Designing a minibinder against an arthropod SLX1-like protein

A surface that mixes aromatic rings with charged side chains asks two things of a binder: to cover the rings, and to give polar groups new partners wherever it displaces their water. This site on the arthropod structure-specific endonuclease subunit SLX1-like posed that problem to a helical minibinder of 89 residues. All structures and binding outcomes here were predicted by computer, and none came from an assay.

Target sequence: MASTFVVEHSSSVALDQQAILPSGSSDIESCNFYGVYLLFCTTPQFIGDTYVGFTVNPGRRIKQHNRGVGSGGAYATNRKGSWEMVLVVHGFPNDKSALRFEWSWQHPKKSRRLAHVPARRYKKETKFEYALRVLSVMLSVAPWKRLSLTLQWLIPKYIKDLPLAPPPHMPVIHAGIGLPTYSR

Starting binder: MSEKRKRQIESIPKFMDQVDEIFRIMRKEGTPEQRKEADRLERKIFDFFETPDDKSFSEFYEEFAEIRDEIESFAFNMPSFREFYRLNN

Structure prediction before any mutation:
């Protein structure tokens, strides 16, 4: 709906969609977007709470979260007020790959591949920093390290180095470049 | 992407957003036998997402839907889940 018009304006500012396309693709105008994203809560009572999710349309999805579960939002983000989408991991080859990535990032303590990642027991480590630490390990191990993923920050004030640098083949894009959205 | 495929893709994260609360309800309200079943079902859905495979998305979704239906059918035995489901679905 409204995301269709937003995509058009954002895409024209971006000038080039190669940052969101699979590696080796030439400027393909119709491809599916699969994004795994991190939300940051800005409501003072819950400031710094995080949520990991999946979407094919980031612009629509953040609105859904902020409107609540009755408008298609998520249970975990409901009743906490305002959320910002701060980072999107995209470039997944298919929906299944992205959904598996989302699962592991949401449940690192229950993932067999992330069993060596210490739980959030550091009292000075924020939920945001923990989410980034988990992400940094995920990008460093199979099967994810082999994917041609792109990390795209959406809001400049949240930009932060990951504890482990992403592999060299995974570009990190700072805010100012629009993400494509495919409505319907 | 077809409307069917779009609905299927979107239904997975919707369920997964709720899944921890569903298991919490089962463990809080369940008998010891029901809590064992909740543990089995939780392992089943977690293993589903962590087991790599060559399945198509259609096959992946069918397996997911069977597990989701099994979890929800079991959870409907819990009074708080019937309320939770009504409010969130």
């Amino acid at each position: 709906m409204a995301s269709t018009f937003v995509v058009e304006h954002s895409s024209s500012v971006a000038l080039d969609q190669q940052a969101i396309l699979p590696s080796g693709s030439s400027d393909i105008e119709s491809c599916n977007f699969y994004g795994v994203y991190l939300l940051f809560c800005t409501t003072p009572q819950f400031i710094g709470d995080t949520y990991v999710g999946f979407t094919v349309n980031p612009g629509r999805r953040i609105k859904q979260h902020n409107r609540g579960v009755g408008s298609g939002g998520a249970y975990a983000t409901n009743r906490k007020g305002s959320w910002e989408m701060v980072l999107v991991v995209h470039g997944f080859p298919n929906d299944k790959s992205a959904l598996r990535f989302e699962w592991s990032w949401q449940h690192p303590k229950k993932s067999r591949r992330l069993a060596h990642v210490p739980a959030r027991r550091y009292k000075k480590e924020t939920k945001f920093e923990y989410a980034l630490r988990v992400l940094s390990v995920m990008l460093s191990v199979a099967p994810w390290k082999r994917l041609s993923l792109t990390l795209q920050w959406l809001i400049p004030k949240y930009i932060k180095d990951l504890p482990l640098a992403p592999p060299p083949h995974m570009p990190v894009i700072h805010a100012g470049i629009g993400l494509p959205t495919y409505s319907r | 992407m077809s409307e069917k495929r779009k609905r299927q893709i979107e239904s997975i994260p919707k369920f997964m957003d709720q899944v921890d609360e569903i298991f919490r309800i089962m463990r809080k309200e369940g008998t010891p036998e029901q809590r064992k079943e909740a543990d089995r079902l939780e392992r089943k859905i977690f293993d589903f997402f962590e087991t790599p495979d060559d399945k198509s998305f259609s096959e992946f979704y069918e397996e997911f839907a069977e597990i989701r239906d099994e979890i929800e059918s079991f959870a409907f035995n819990m009074p708080s889940f019937r309320e939770f489901y009504r409010l969130n679905n």

Each trial made two substitutions in the running best, initially the starting binder.

Trial 1 was Asp17Ile/Arg43Trp. In the binder's first helix, Asp17 hydrogen-bonded to target Tyr51 and the backbone of Tyr75 and Ala76; in its second, Arg43 lay near target Arg112. The pair rendered the binder far less sticky in the prediction. Ile17 merely rested against target Tyr51, and Trp43 found no steady partner. Losing the hydrogen bonds probably outweighed any relief of charge repulsion.

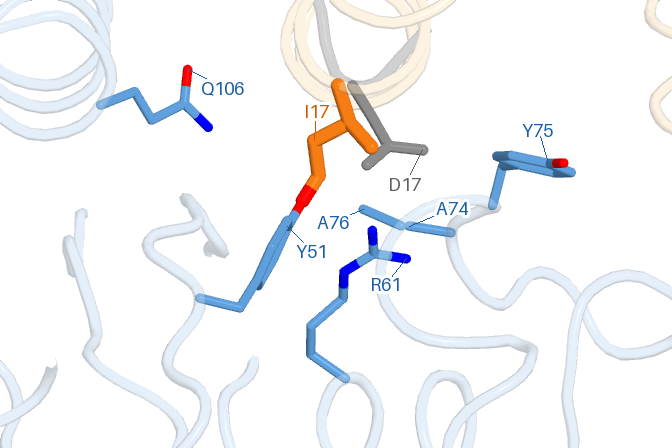
Asp17Ile, with the old side chain gray, the new one orange, and target residues including Tyr51, Tyr75 and Ala76 blue. Throughout, dashed lines are the polar contacts of just the one model drawn; only those that persist from model to model count as bonds in the text.

Trial 2 was Lys6Arg/Glu50Leu. First-helix Lys6 grazed target Ser183, while second-helix Glu50 hydrogen-bonded along the target's Ser111 to Arg113 loop. For this binder, the pair hindered predicted binding. Leu50 kept only a contact with target Ser111, and Arg6 approached target Arg60, so lost hydrogen bonds, new repulsion or both could have been responsible.

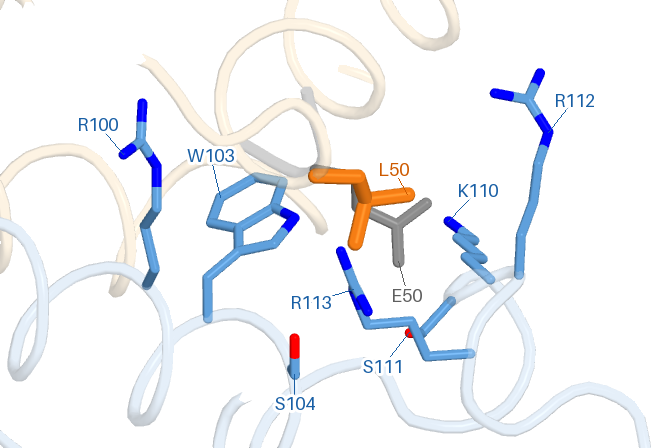
Glu50Leu beside target Ser111, Arg112 and Arg113.

Trial 3, Gln18Glu/Arg43Glu, replaced a first-helix glutamine that brushed target Tyr75 and the arginine near target Arg112. With these substitutions, recognition was expected to continue about unaltered. Neither glutamate found a steady partner, which suggested peripheral positions, although binder Glu50 gained a hydrogen bond to target Ser104.

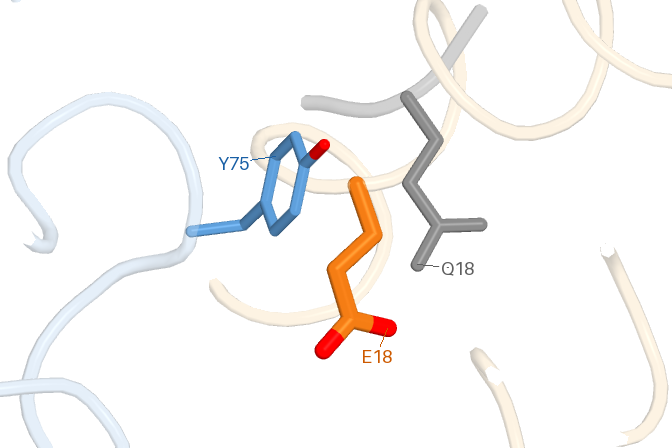
Gln18Glu beside target Tyr75.

Trial 4 was Arg5Trp/Phe84Leu. First-helix Arg5 formed a salt bridge with target Asp95, and fourth-helix Phe84 leaned on target Tyr75. The computed verdict was roughly neutral. Trp5 hydrogen-bonded to target Asp95 and met Asn32 and Tyr34, while Leu84 still reached target Tyr75, apparently an even exchange.

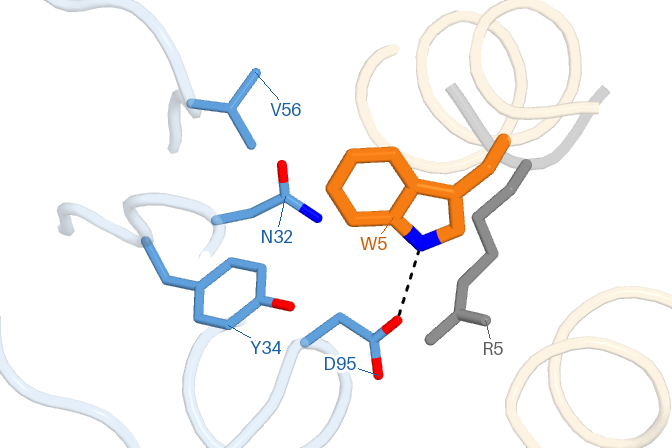
Arg5Trp among target Asn32, Tyr34 and Asp95.

Trial 5, Asp17Glu/Glu42Arg, lengthened the aspartate bonded to target Tyr51 and reversed a second-helix charge paired with target Lys110. This left the modelled binder much less sticky. Glu17 formed a salt bridge with target Arg61 but lost the original hydrogen bonds, and Arg42 faced a like charge. Either disruption might have done the damage.

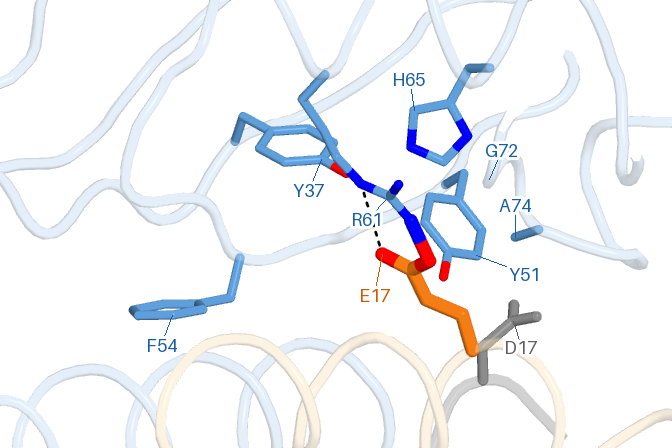
Asp17Glu near target Tyr51, Arg61 and Ala74.

Trial 6, Asp17Met/Phe84Ile, changed two residues touching target Tyr75. Together they greatly hindered predicted binding. Ile84 retained its contact, whereas Met17 lay against target Tyr51 and Ala74 without hydrogen bonds. Nonpolar contact again seemed a poor replacement for the aspartate's polar network.

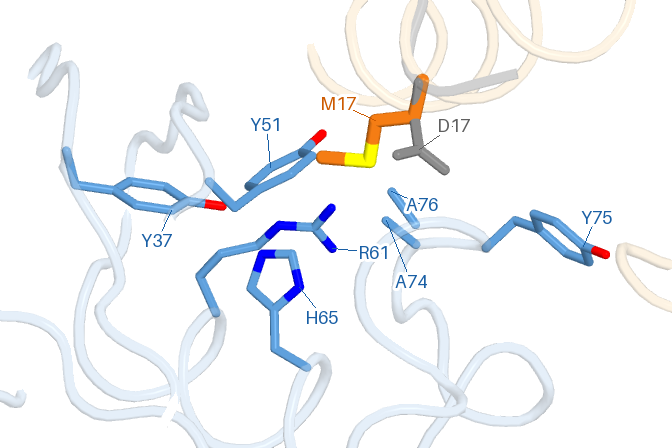
Asp17Met near target Tyr51, Ala74 and Tyr75.

Trial 7 was Lys6Tyr/Glu10Asp, both in the first helix. Lys6 skimmed target Ser183, and Glu10 paired with target Arg60. Recognition was predicted to stay much the same. The shorter Asp10 lost the salt bridge, but Tyr6 met target Val56 and binder Met16 reached target Leu99, perhaps compensating.

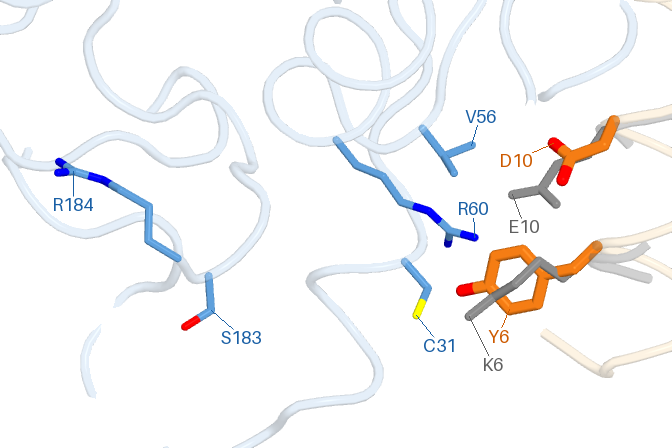
Lys6Tyr/Glu10Asp near target Val56, Arg60 and Ser183.

Trial 8, Asp17Val/Asp47Val, replaced the aspartate bonded to target Tyr51 and a second-helix aspartate paired with target Arg112. The predicted verdict was a large loss. Val17 touched target Tyr51 and Ala74, and Val47 had no lasting contact. Valine's side chain offers neither charge nor hydrogen bonds, so both positions may have suffered.

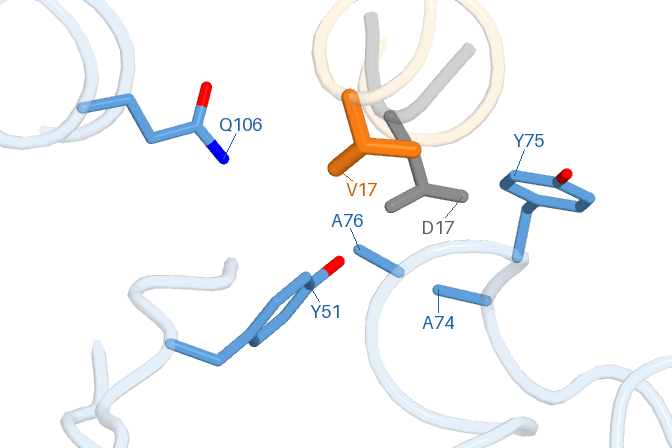
Asp17Val near target Tyr51, Ala74 and Ala76.

Trial 9 was Arg5Gln/Asn88Tyr. Arg5 paired with target Asp95, and fourth-helix Asn88 touched target Tyr75. The substitutions rendered the binder stickier in the prediction, and both entered the running best. Gln5 made no steady contact and binder Ile9 parted from target Asp95, but Tyr88 spanned target Val69 and Tyr75. Broader coverage by the ring was a plausible reason, though neither substitution was tested alone.

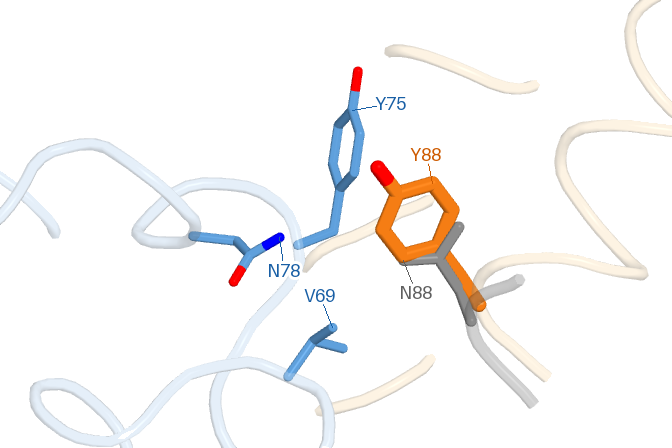
Asn88Tyr beside target Val69, Tyr75 and Asn78.

Trial 10 was Met1Lys/Phe49His. Terminal Met1 scarcely reached target Asn32; second-helix Phe49 lay against target Trp103 and bonded through its backbone to target Arg100. The pair severely hindered computed binding. Lys1 formed a salt bridge with target Asp95. His49 still touched Trp103 but lost the backbone bond, and binder Met16, Val19 and Ile45 all lost contact with that tryptophan, suggesting a loosened hydrophobic cluster.

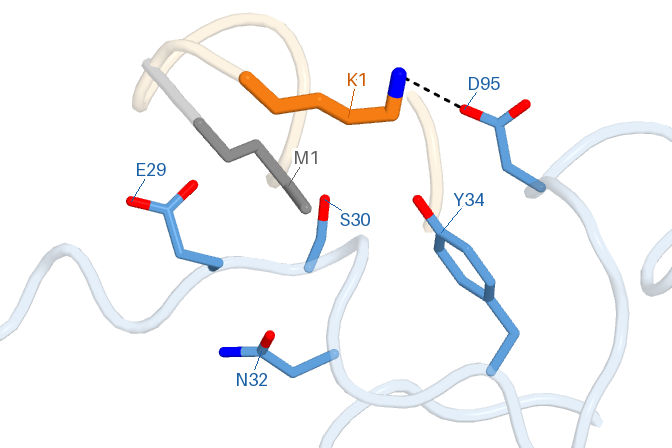
Met1Lys near target Asn32, Tyr34 and Asp95.

Trial 11, Asp17Glu/Phe49Tyr, altered the binder's partners for target Tyr51 and Trp103. Recognition was expected to deteriorate sharply. Glu17 bonded to target Tyr51 and Arg61 but no longer to the target backbone. Tyr49 added contact with target Leu99, while binder Ile45 and Phe46 lost target Trp103 and His107, respectively. Even an extra methylene or hydroxyl may have spoiled a close fit.

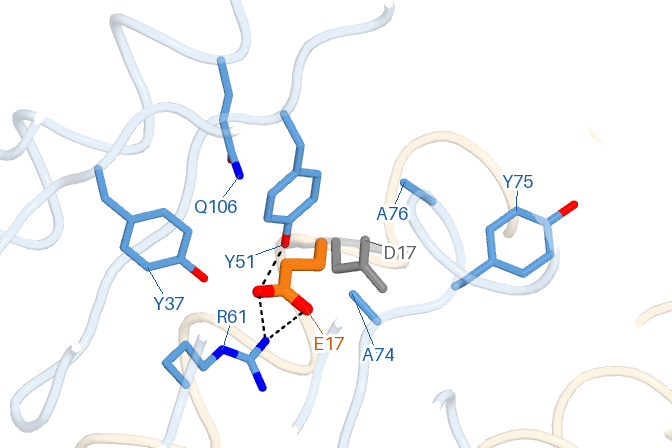
Asp17Glu among target Tyr51, Arg61, Tyr75 and Ala76.

Trial 12 was Met1Lys/Phe46His. Met1 grazed target Asn32, and second-helix Phe46 nestled against target Trp103, His107 and Lys110. The computed verdict was a gain, and both were carried forward. Lys1 again paired with target Asp95, while His46 preserved the ring's contacts and added a hydrogen bond to target Trp103. Either could have helped, and the result pointed to Phe49His as the likelier problem in trial 10.

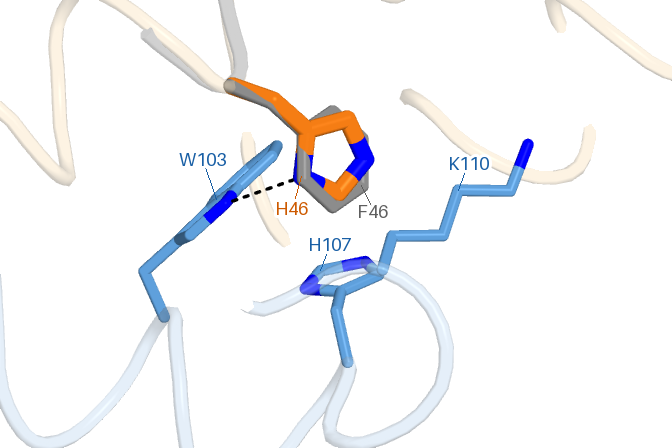
Phe46His against target Trp103, His107 and Lys110.

Trial 13 was Glu21Arg/Glu50Asn. First-helix Glu21 touched target Tyr75, and Glu50 now hydrogen-bonded to target Ser104, Ser111 and the Arg112 backbone. The pair made the modelled binder far less sticky. Arg21 gained a hydrogen bond to target Tyr75. Asn50 bonded to the target backbone but neither serine, and binder Met16 lost target Leu99, Glu102 and Trp103. A shorter, neutral residue at position 50 may have anchored this region poorly.

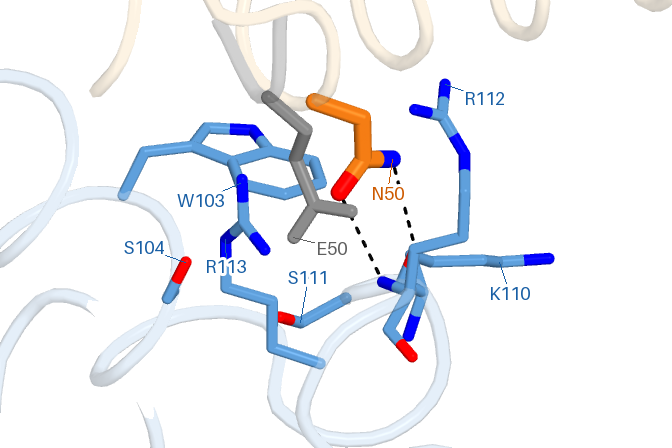
Glu50Asn near target Ser104, Ser111 and Arg112.

Trial 14, Glu50Trp/Asp53Glu, changed the same serine-bound glutamate and a binder loop aspartate that formed salt bridges with target Lys96 and Arg100. This greatly hindered predicted binding. Trp50 spread across target Trp103, Ser104, Ser111, Arg113 and Trp144 without side-chain hydrogen bonds, and Glu53 only brushed target Arg100. Wider contact apparently could not repay the lost polar interactions.

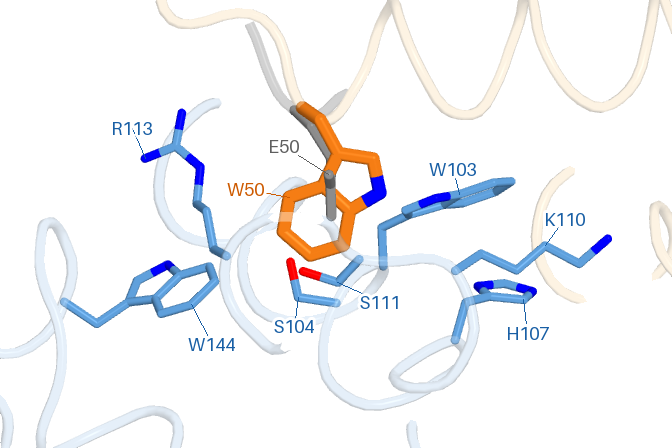
Glu50Trp among target Trp103, Ser111, Arg113 and Trp144.

Trial 15 was Asp47Ser/Phe60Met. Asp47 paired with target Arg112, and third-helix Phe60 lay against target Lys96 and Arg100. Recognition was predicted to deteriorate greatly. Ser47 had no steady partner, Met60 kept only target Lys96, and binder Asp17 lost its bond to the target's Tyr75 backbone. The local losses may have shifted the whole binder.

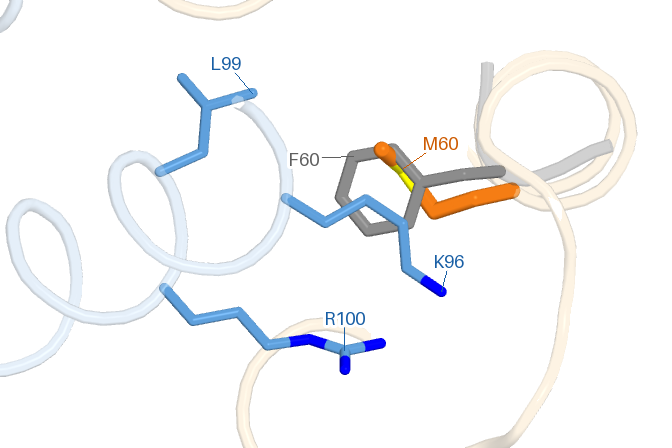
Phe60Met beside target Lys96, Leu99 and Arg100.

Trial 16, Phe49Tyr/Asp53Asn, changed the ring against target Trp103 and the acid bridging target Lys96 and Arg100. The modelled verdict was a heavy loss. Tyr49 hydrogen-bonded to the target's Leu99 backbone, but binder Met16 lost its packing. Asn53 hydrogen-bonded to target Lys96 without either salt bridge. Crowding by the hydroxyl and the missing charge were both plausible causes.

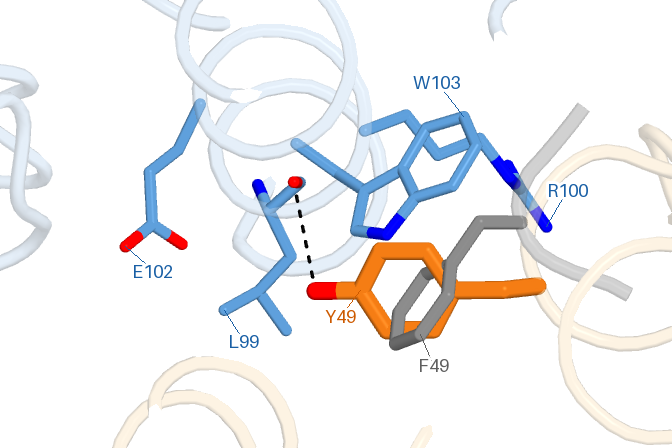
Phe49Tyr near target Leu99, Arg100 and Trp103.

The overall best was therefore the design from trial 12, carrying Met1Lys/Arg5Gln/Phe46His/Asn88Tyr. Its predicted binding was far better than the starting binder's, and its interface was modelled with confidence.

Final binder: KSEKQKRQIESIPKFMDQVDEIFRIMRKEGTPEQRKEADRLERKIHDFFETPDDKSFSEFYEEFAEIRDEIESFAFNMPSFREFYRLYN

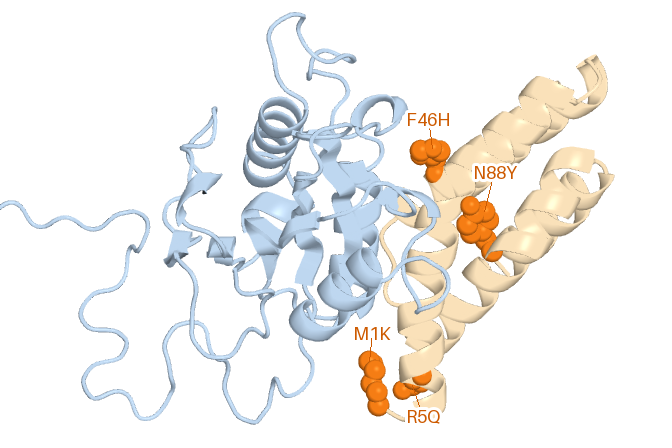
The final complex, with the target pale blue, the binder pale orange, and side chains that differ from the start as orange spheres.

The predictions favored a binder with precisely placed acids: Asp17 for target Tyr51 and the nearby backbone, Glu50 for target Ser104 and Ser111, and Asp53 for target Lys96 and Arg100, probably supported by binder Glu42 and Asp47. They also favored nonpolar Met16, Val19, Ile45 and Phe49 around target Trp103, and Phe60 against target Lys96 and Arg100. Gains accompanied a hydrogen-bonding ring at binder position 46, an aromatic residue at 88 and a positive charge at 1, while positions 5, 10, 18 and 84 tolerated some change.

Because substitutions came in pairs, these individual preferences remained inferences. The predictions argued against trading the key acids for hydrophobic residues, changing their length or charge, or adding polarity at binder position 49.